Student: A phenylalanine sits in a loop at the target's tail, part of a site made mostly of hydrophobic strand residues. The target is a Chitinophaga protein annotated as "outer membrane insertion C-terminal signal", possibly just one domain of it.

Target sequence: MRMLTTLFLFTCIAAQAQDSTAKKLRFSLEGMIGVSFGNSLTAINVGGPHLKLKVGEQWSVGICALPSLFIHEGKPEPKLGLGFRVDYRRFVFLVPGYYLSNQSRWLWSYGIGYKFH

Starting minibinder, 72 residues: SNEEEFMRILAELHKTIKKFGAAMRDGDAKKAKKAFKKLEKLFDELFEVADKMGLSPEEALIYFMAYIPANQ

A model of the two together, with the target as the first chain:
């Protein structure tokens, strides 16, 4: 339920930001630092490959892979986050998921990234 | 001092990003927008104080990244 509500909110924000017909799909790598939080989960993220669609002058929506320091129940480990992003100016609204193979489940987090260009 | 103000801003950023994340998780657009407006201001203040300390924006962000795991 909350995941669907969050996806709906991202979709609504992106739709409100749309202001031109110059939409282009882009694959990019970038310099970004982010932090996201979930249940007993803190992740520090850096930029990685992402696929985004420009939906406004300063807005993009997309999917991403984020190399991360994943801290779950106080235990840090390197892990790749996979998830959704919405770009606004230098800010990135992040929804990375992390797969726990030993429990066969996804842990989702929510946060903010900052692009340093 | 500038250093005390910098650390205060880092603490406020940490707290406010947690509020933003929780608002997004809960689908509360009003709280998310309010938290984001505060984050915009806090990042501006962070970079302002960092400049007074002779830190680049990149250096200030590195201190912010280090702050998160140290204050879990």
């Amino acid at each position: 339920m909350r995941m669907l509500t969050t996806l709906f909110l991202f979709t609504c924000i992106a739709a409100q930001a749309q202001d031109s017909t110059a939409k282009k799909l882009r694959f990019s790598l970038e310099g970004m630092i982010g932090v996201s939080f979930g249940n007993s989960l803190t992740a520090i993220n850096v930029g990685g490959p992402h696929l985004k669609l420009k939906v406004g002058e300063q807005w993009s929506v997309g999917i991403c892979a984020l190399p991360s320091l994943f801290i779950h129940e106080g235990k840090p480990e390197p892990k790749l986050g996979l998830g959704f992003r919405v770009d606004y100016r230098r800010f990135v609204f992040l929804v990375p998921g992390y797969y726990l193979s030993n429990q066969s489940r996804w842990l989702w987090s929510y946060g903010i990234g900052y692009k340093f260009h | 001092s500038n250093e005390e103000e910098f650390m205060r801003i880092l603490a406020e950023l940490h707290k406010t990003i947690k509020k933003f994340g929780a608002a997004m998780r809960d689908g509360d657009a009003k709280k998310a927008k309010k938290a984001f407006k505060k984050l915009e201001k806090l990042f501006d203040e962070l970079f302002e104080v960092a400049d007074k300390m002779g830190l680049s924006p990149e250096e200030a962000l590195i201190y912010f990244m280090a702050y998160i795991p140290a204050n879990q």

How are its variants judged?

Tutor: Every structure and every verdict on binding is computed, with nothing measured. Each round mutates the incumbent, the best binder so far, and is compared with it.

Student: What does Arg25Leu do in helix 1?

Tutor: Predicted binding is far weaker. Arg25 rests against target Tyr110, despite the like charge of target Arg2 nearby. With leucine, the model cannot place the binder reliably, so arginine's reach or polar tip may matter.

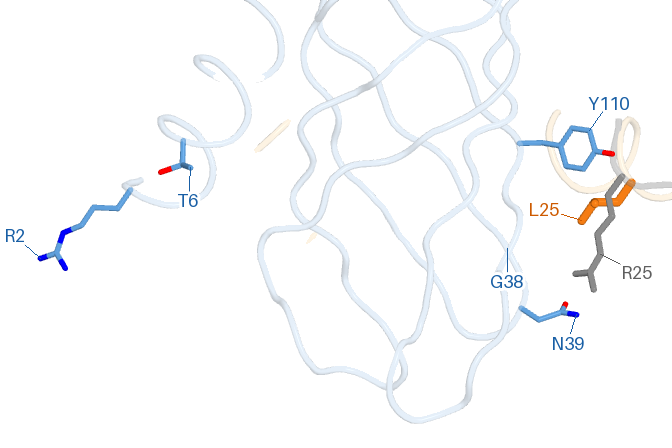
Arg25Leu, with the old side chain gray, the new one orange, and target residues including Arg2 and Tyr110 blue. Throughout, dashed lines are the polar contacts of just the one model drawn; some don't hold up in repeat predictions, and the text doesn't count them.

Student: And Pro57Lys, in helix 3?

Tutor: Predicted binding is stronger, making this the incumbent. Proline has no steady contact, and lysine only grazes target Tyr114 and Phe116. Elsewhere, binder Asp44 gains a salt bridge to target Arg90, so the benefit may be indirect.

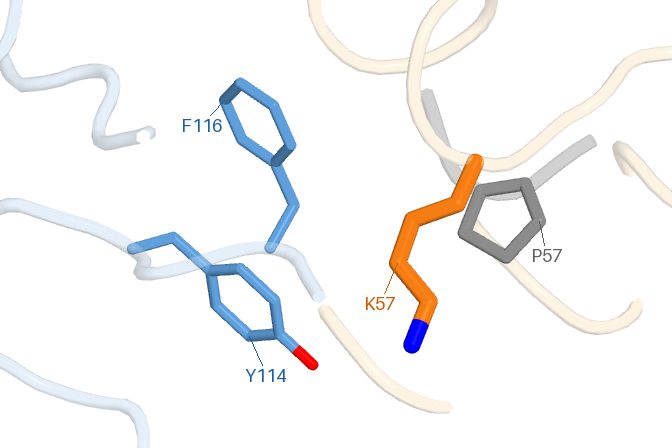
Pro57Lys with target Tyr114 and Phe116.

Student: What about Met65Ala, in the same helix?

Tutor: It is less likely to bind, by the model. Methionine lies against target Ile33 and Ile44, which alanine scarcely reaches. In this incumbent, that lost hydrophobic packing probably explains the drop.

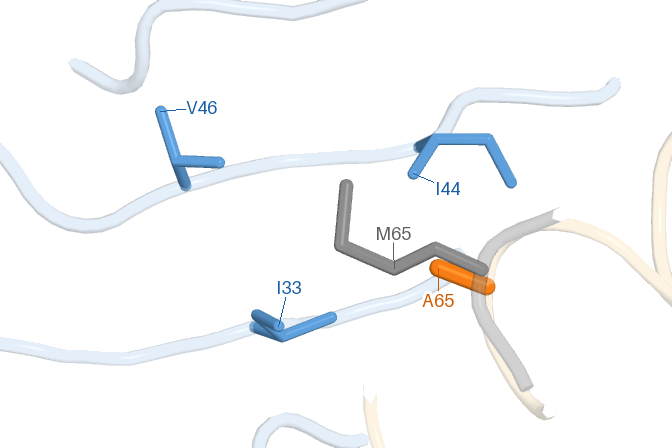
Met65Ala with target Ile33, Ile44 and Val46.

Student: And Pro69Val, near that helix's end?

Tutor: Predicted binding strengthens, and the mutation is kept. Valine retains proline's contact with target Ile44 and adds target Ile71, while target Val35 trades binder Phe64 for binder Ile17. A branched hydrophobic side chain plausibly suits those isoleucines, and removing proline may relax the helix.

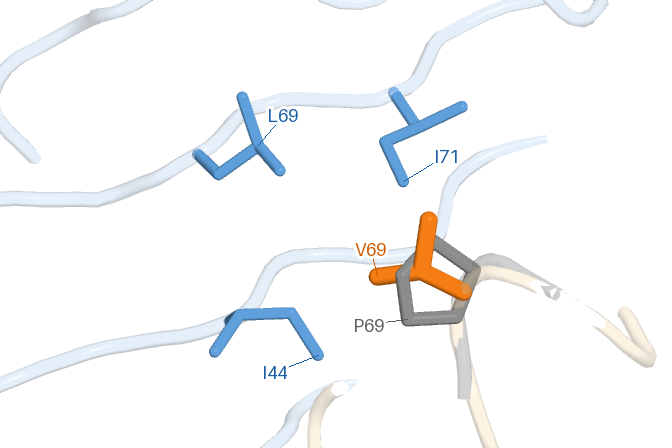
Pro69Val with target Ile44, Leu69 and Ile71.

Student: How does Leu61Phe fare in helix 3?

Tutor: Predicted binding is about the same, so leucine stays. Both side chains meet target Ile33, Tyr114 and Phe116. Binder Lys57 picks up target Phe116, and binder Met65 target Val35, without evident benefit.

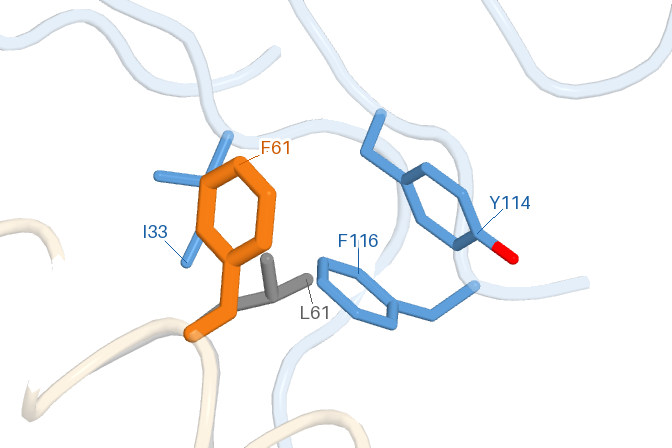
Leu61Phe with target Ile33, Tyr114 and Phe116.

Student: What of Phe36Leu, in helix 2?

Tutor: By the model, it is far less likely to bind. Phe36 nestles among target Tyr88, Phe91, Phe93 and Ile112, and leucine yields no convincing complex. This aromatic cluster seems to need a broad ring, beyond simple hydrophobicity.

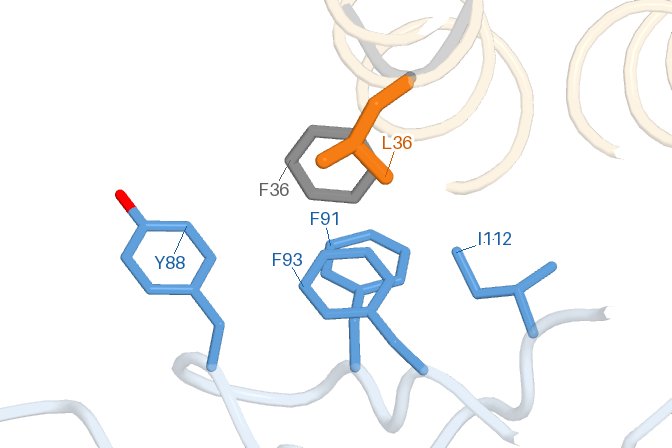
Phe36Leu laid onto the earlier pose, with target Tyr88, Phe91, Phe93 and Ile112.

Student: Suppose Phe43Trp in helix 2 comes with Glu58Trp in helix 3?

Tutor: Predicted binding is weaker. Position 43 keeps target Phe91 and Tyr114, while 58 keeps target Phe116 and adds Ile33. Other contacts shift both ways, with binder Ile17, Leu61 and Val69 each losing a partner. The bulk may unsettle the fit, but neither mutation can be blamed alone.

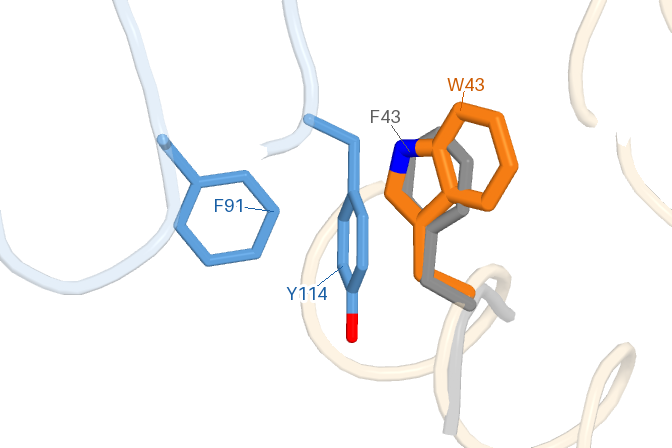
Phe43Trp with target Phe91 and Tyr114.

Student: And Met24Ala, in helix 1?

Tutor: Predicted binding hardly changes, and the incumbent stands. Alanine still touches target Tyr110, suggesting methionine's length is dispensable, although binder Ile17 and Leu39 lose target Ile112.

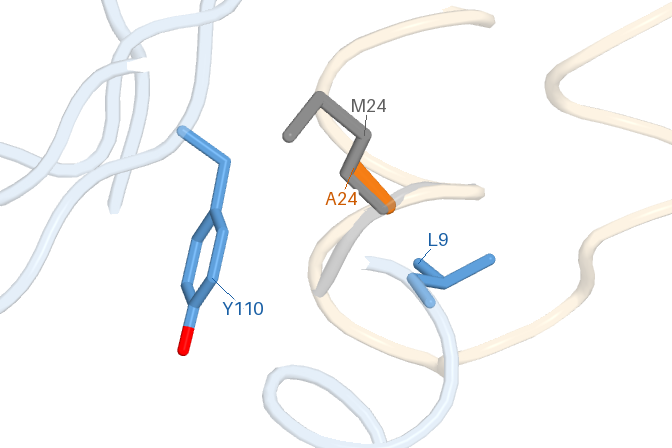
Met24Ala, the old binder laid onto the new pose, with target Leu9 and Tyr110.

Student: What does Met65Phe do?

Tutor: It weakens predicted binding. The ring keeps methionine's partners, target Ile33 and Ile44, and adds target Gly34 and Val35. More contact need not mean a better fit: a rigid ring may sit awkwardly against these strands.

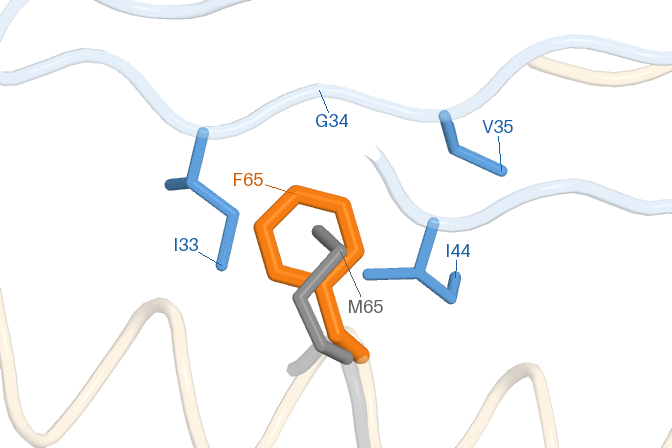
Met65Phe with target Ile33, Gly34, Val35 and Ile44.

Student: How about Ile17Ala, in helix 1?

Tutor: It is more likely to bind, by the model, and becomes the incumbent. Alanine keeps target Phe37 but gives up target Val35 and Ile112. Binder His14 now meets target Phe37 and binder Gln72 leans on target Thr42, while binder Val69 leaves target Ile44. Perhaps less bulk lets the binder settle differently.

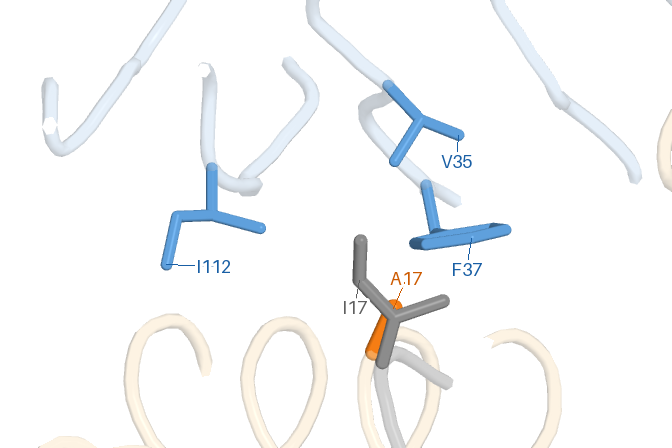
Ile17Ala with target Val35, Phe37 and Ile112.

Student: And Ala50Gly, in helix 2?

Tutor: Predicted binding is much the same. Neither residue has a steady contact with the target, and alanine stays.

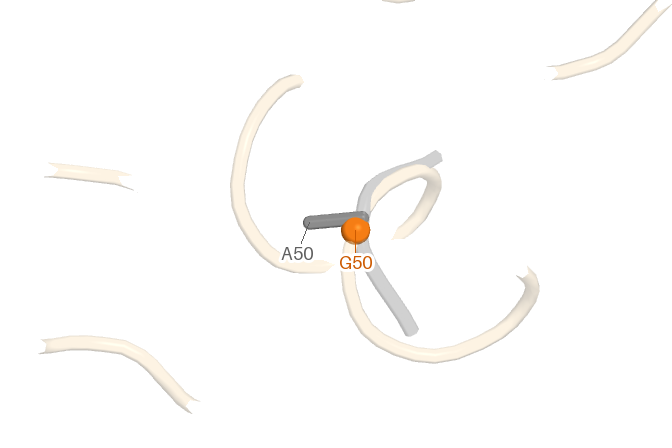
Ala50Gly, with no target residue close enough to draw.

Student: What about reversing a charge with Glu58Lys?

Tutor: It is about as likely to bind, by the model, so glutamate remains. Either residue rests on target Phe116, presumably through its carbon stem, whatever the charge at its tip.

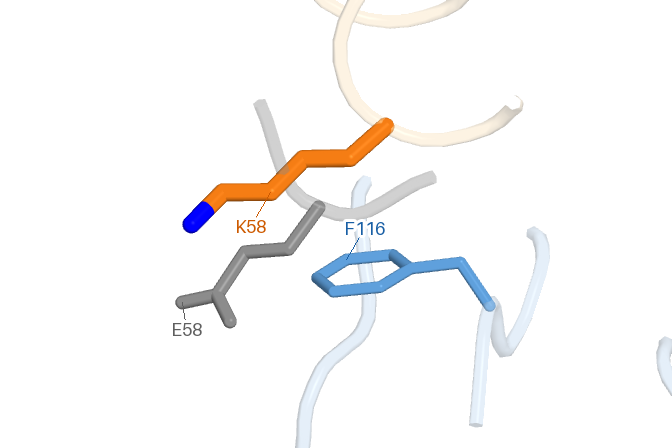
Glu58Lys with target Phe116.

Student: And Lys18Met with Phe20Gly, both in helix 1?

Tutor: Predicted binding is far weaker, and no dependable placement emerges. In the incumbent, Lys18 touches target Phe37, while Phe20 covers target Phe93, Gly111 and Ile112. A strand glycine leaves room for a ring to lie close, so losing Phe20 is a plausible cause, but the pair does not isolate it.

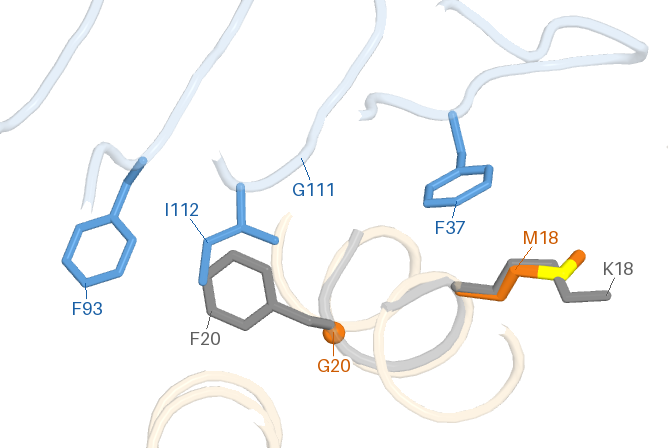
Lys18Met and Phe20Gly laid onto the earlier pose, with target Phe37, Phe93, Gly111 and Ile112.

Student: How does Met65Phe fare now that Ala17 is in place?

Tutor: Predicted binding is again weaker. The ring keeps target Ile33 and Ile44 and this time adds target Leu69. Losing in both backgrounds supports the idea that its shape fits poorly.

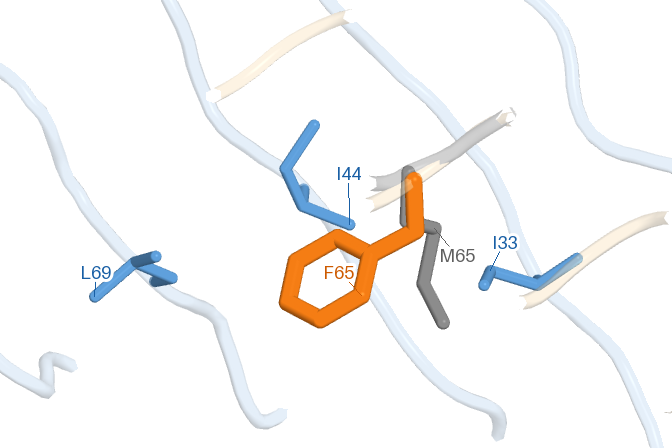
Met65Phe with target Ile33, Ile44 and Leu69.

Student: What about Met24Tyr?

Tutor: Predicted binding stays about level, so methionine remains. Tyrosine keeps target Tyr110 and reaches target Phe93 and Val95. With alanine also neutral, this position appears tolerant of size.

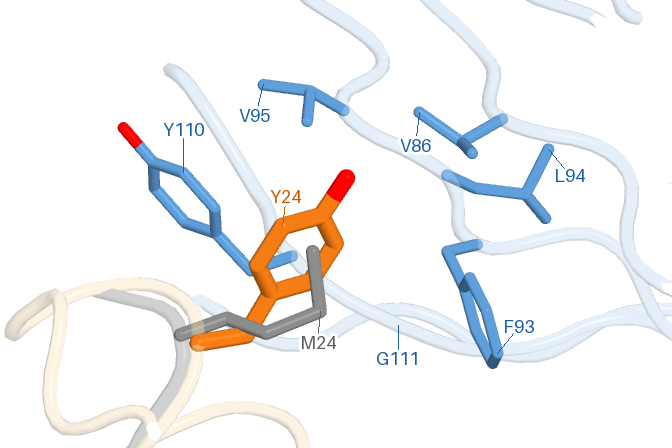
Met24Tyr with target residues including Phe93, Val95 and Tyr110.

Student: And Tyr63Arg together with Met65Ala, in helix 3?

Tutor: Predicted binding is stronger, and both are carried forward. Position 63 has no steady target contact before or after. Ala65 keeps target Ile44 but loses Ile33, and binder Val69 regains target Ile71. These contacts do not really explain the gain. Met65Ala alone loses in an earlier incumbent, so either Arg63 or the changed background could make the difference.

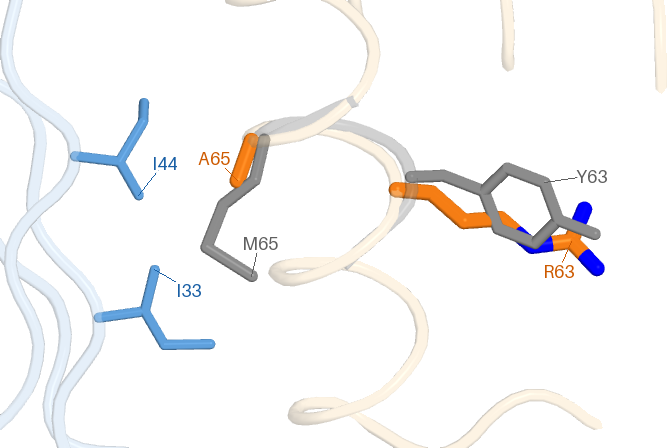
Tyr63Arg and Met65Ala with target Ile33 and Ile44.

Student: What does Phe64Trp do, between those two?

Tutor: By the model, binding is about equally likely. Both rings lie against target Val35, the larger finding no new partner, and phenylalanine stays.

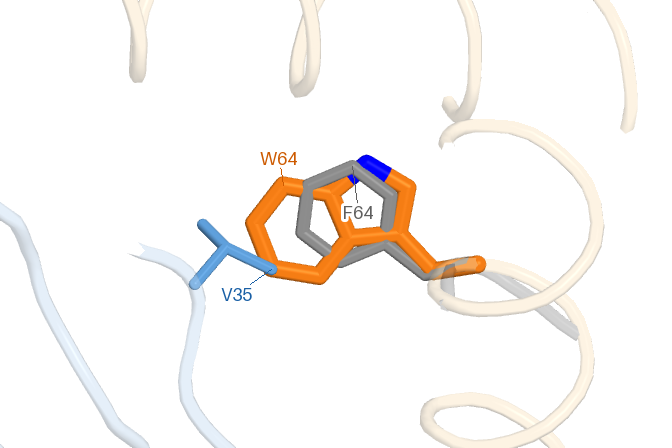
Phe64Trp with target Val35.

Student: And Phe47Val, in helix 2?

Tutor: Predicted binding is essentially unchanged, and the incumbent holds. Phenylalanine presses against target Tyr114 whereas valine only brushes it, so that contact seems to contribute little.

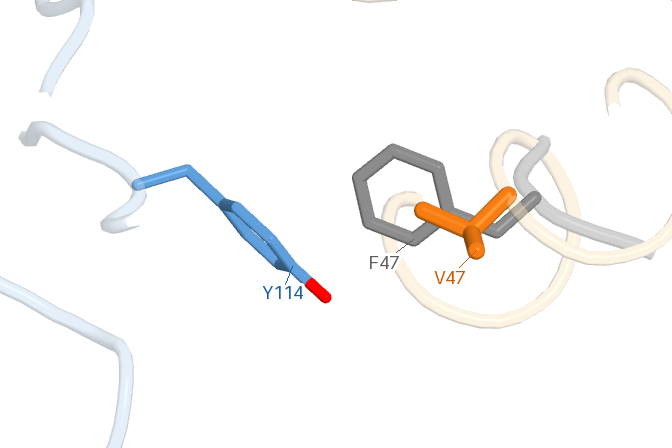
Phe47Val with target Tyr114.

Student: Which design ranks highest overall?

Tutor: The one carrying Ile17Ala, Pro57Lys, Tyr63Arg, Met65Ala and Pro69Val. Its predicted binding is far stronger than the starting design's, and its interface is confidently modelled.

Final sequence: SNEEEFMRILAELHKTAKKFGAAMRDGDAKKAKKAFKKLEKLFDELFEVADKMGLSKEEALIRFAAYIVANQ

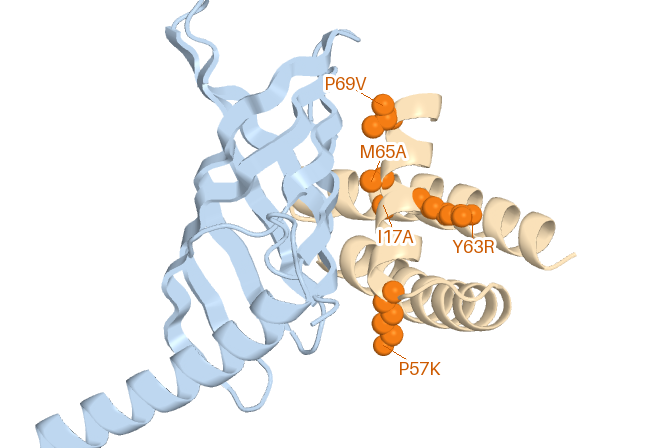
The final complex, target pale blue and binder pale orange, with side chains that differ from the start as orange spheres.

Student: So what does this target want from a binder?

Tutor: The predictions favor a hydrophobic face laid across the target's strands. The clearest needs are binder Phe36, an aromatic ring among target Tyr88, Phe91 and Phe93, and binder Arg25 against target Tyr110. Binder Phe20, over target Gly111, probably belongs with them, though its evidence comes from a double mutation.

Elsewhere they favor modest size: alanine at binder position 17 beside target Phe37, and valine at 69 beside target Ile71. Lysine is preferred to proline at 57, while alanine at 65 is supported only alongside Arg63. Binder positions 24, 47, 50, 61 and 64 tolerate the replacements tried, and 58 accepts either charge.

The predictions argue against leucine at 25 or 36, Lys18Met with Phe20Gly, phenylalanine at 65, and paired tryptophans at 43 and 58. None of the larger rings introduced here strengthens predicted binding, even where it touches more of the target.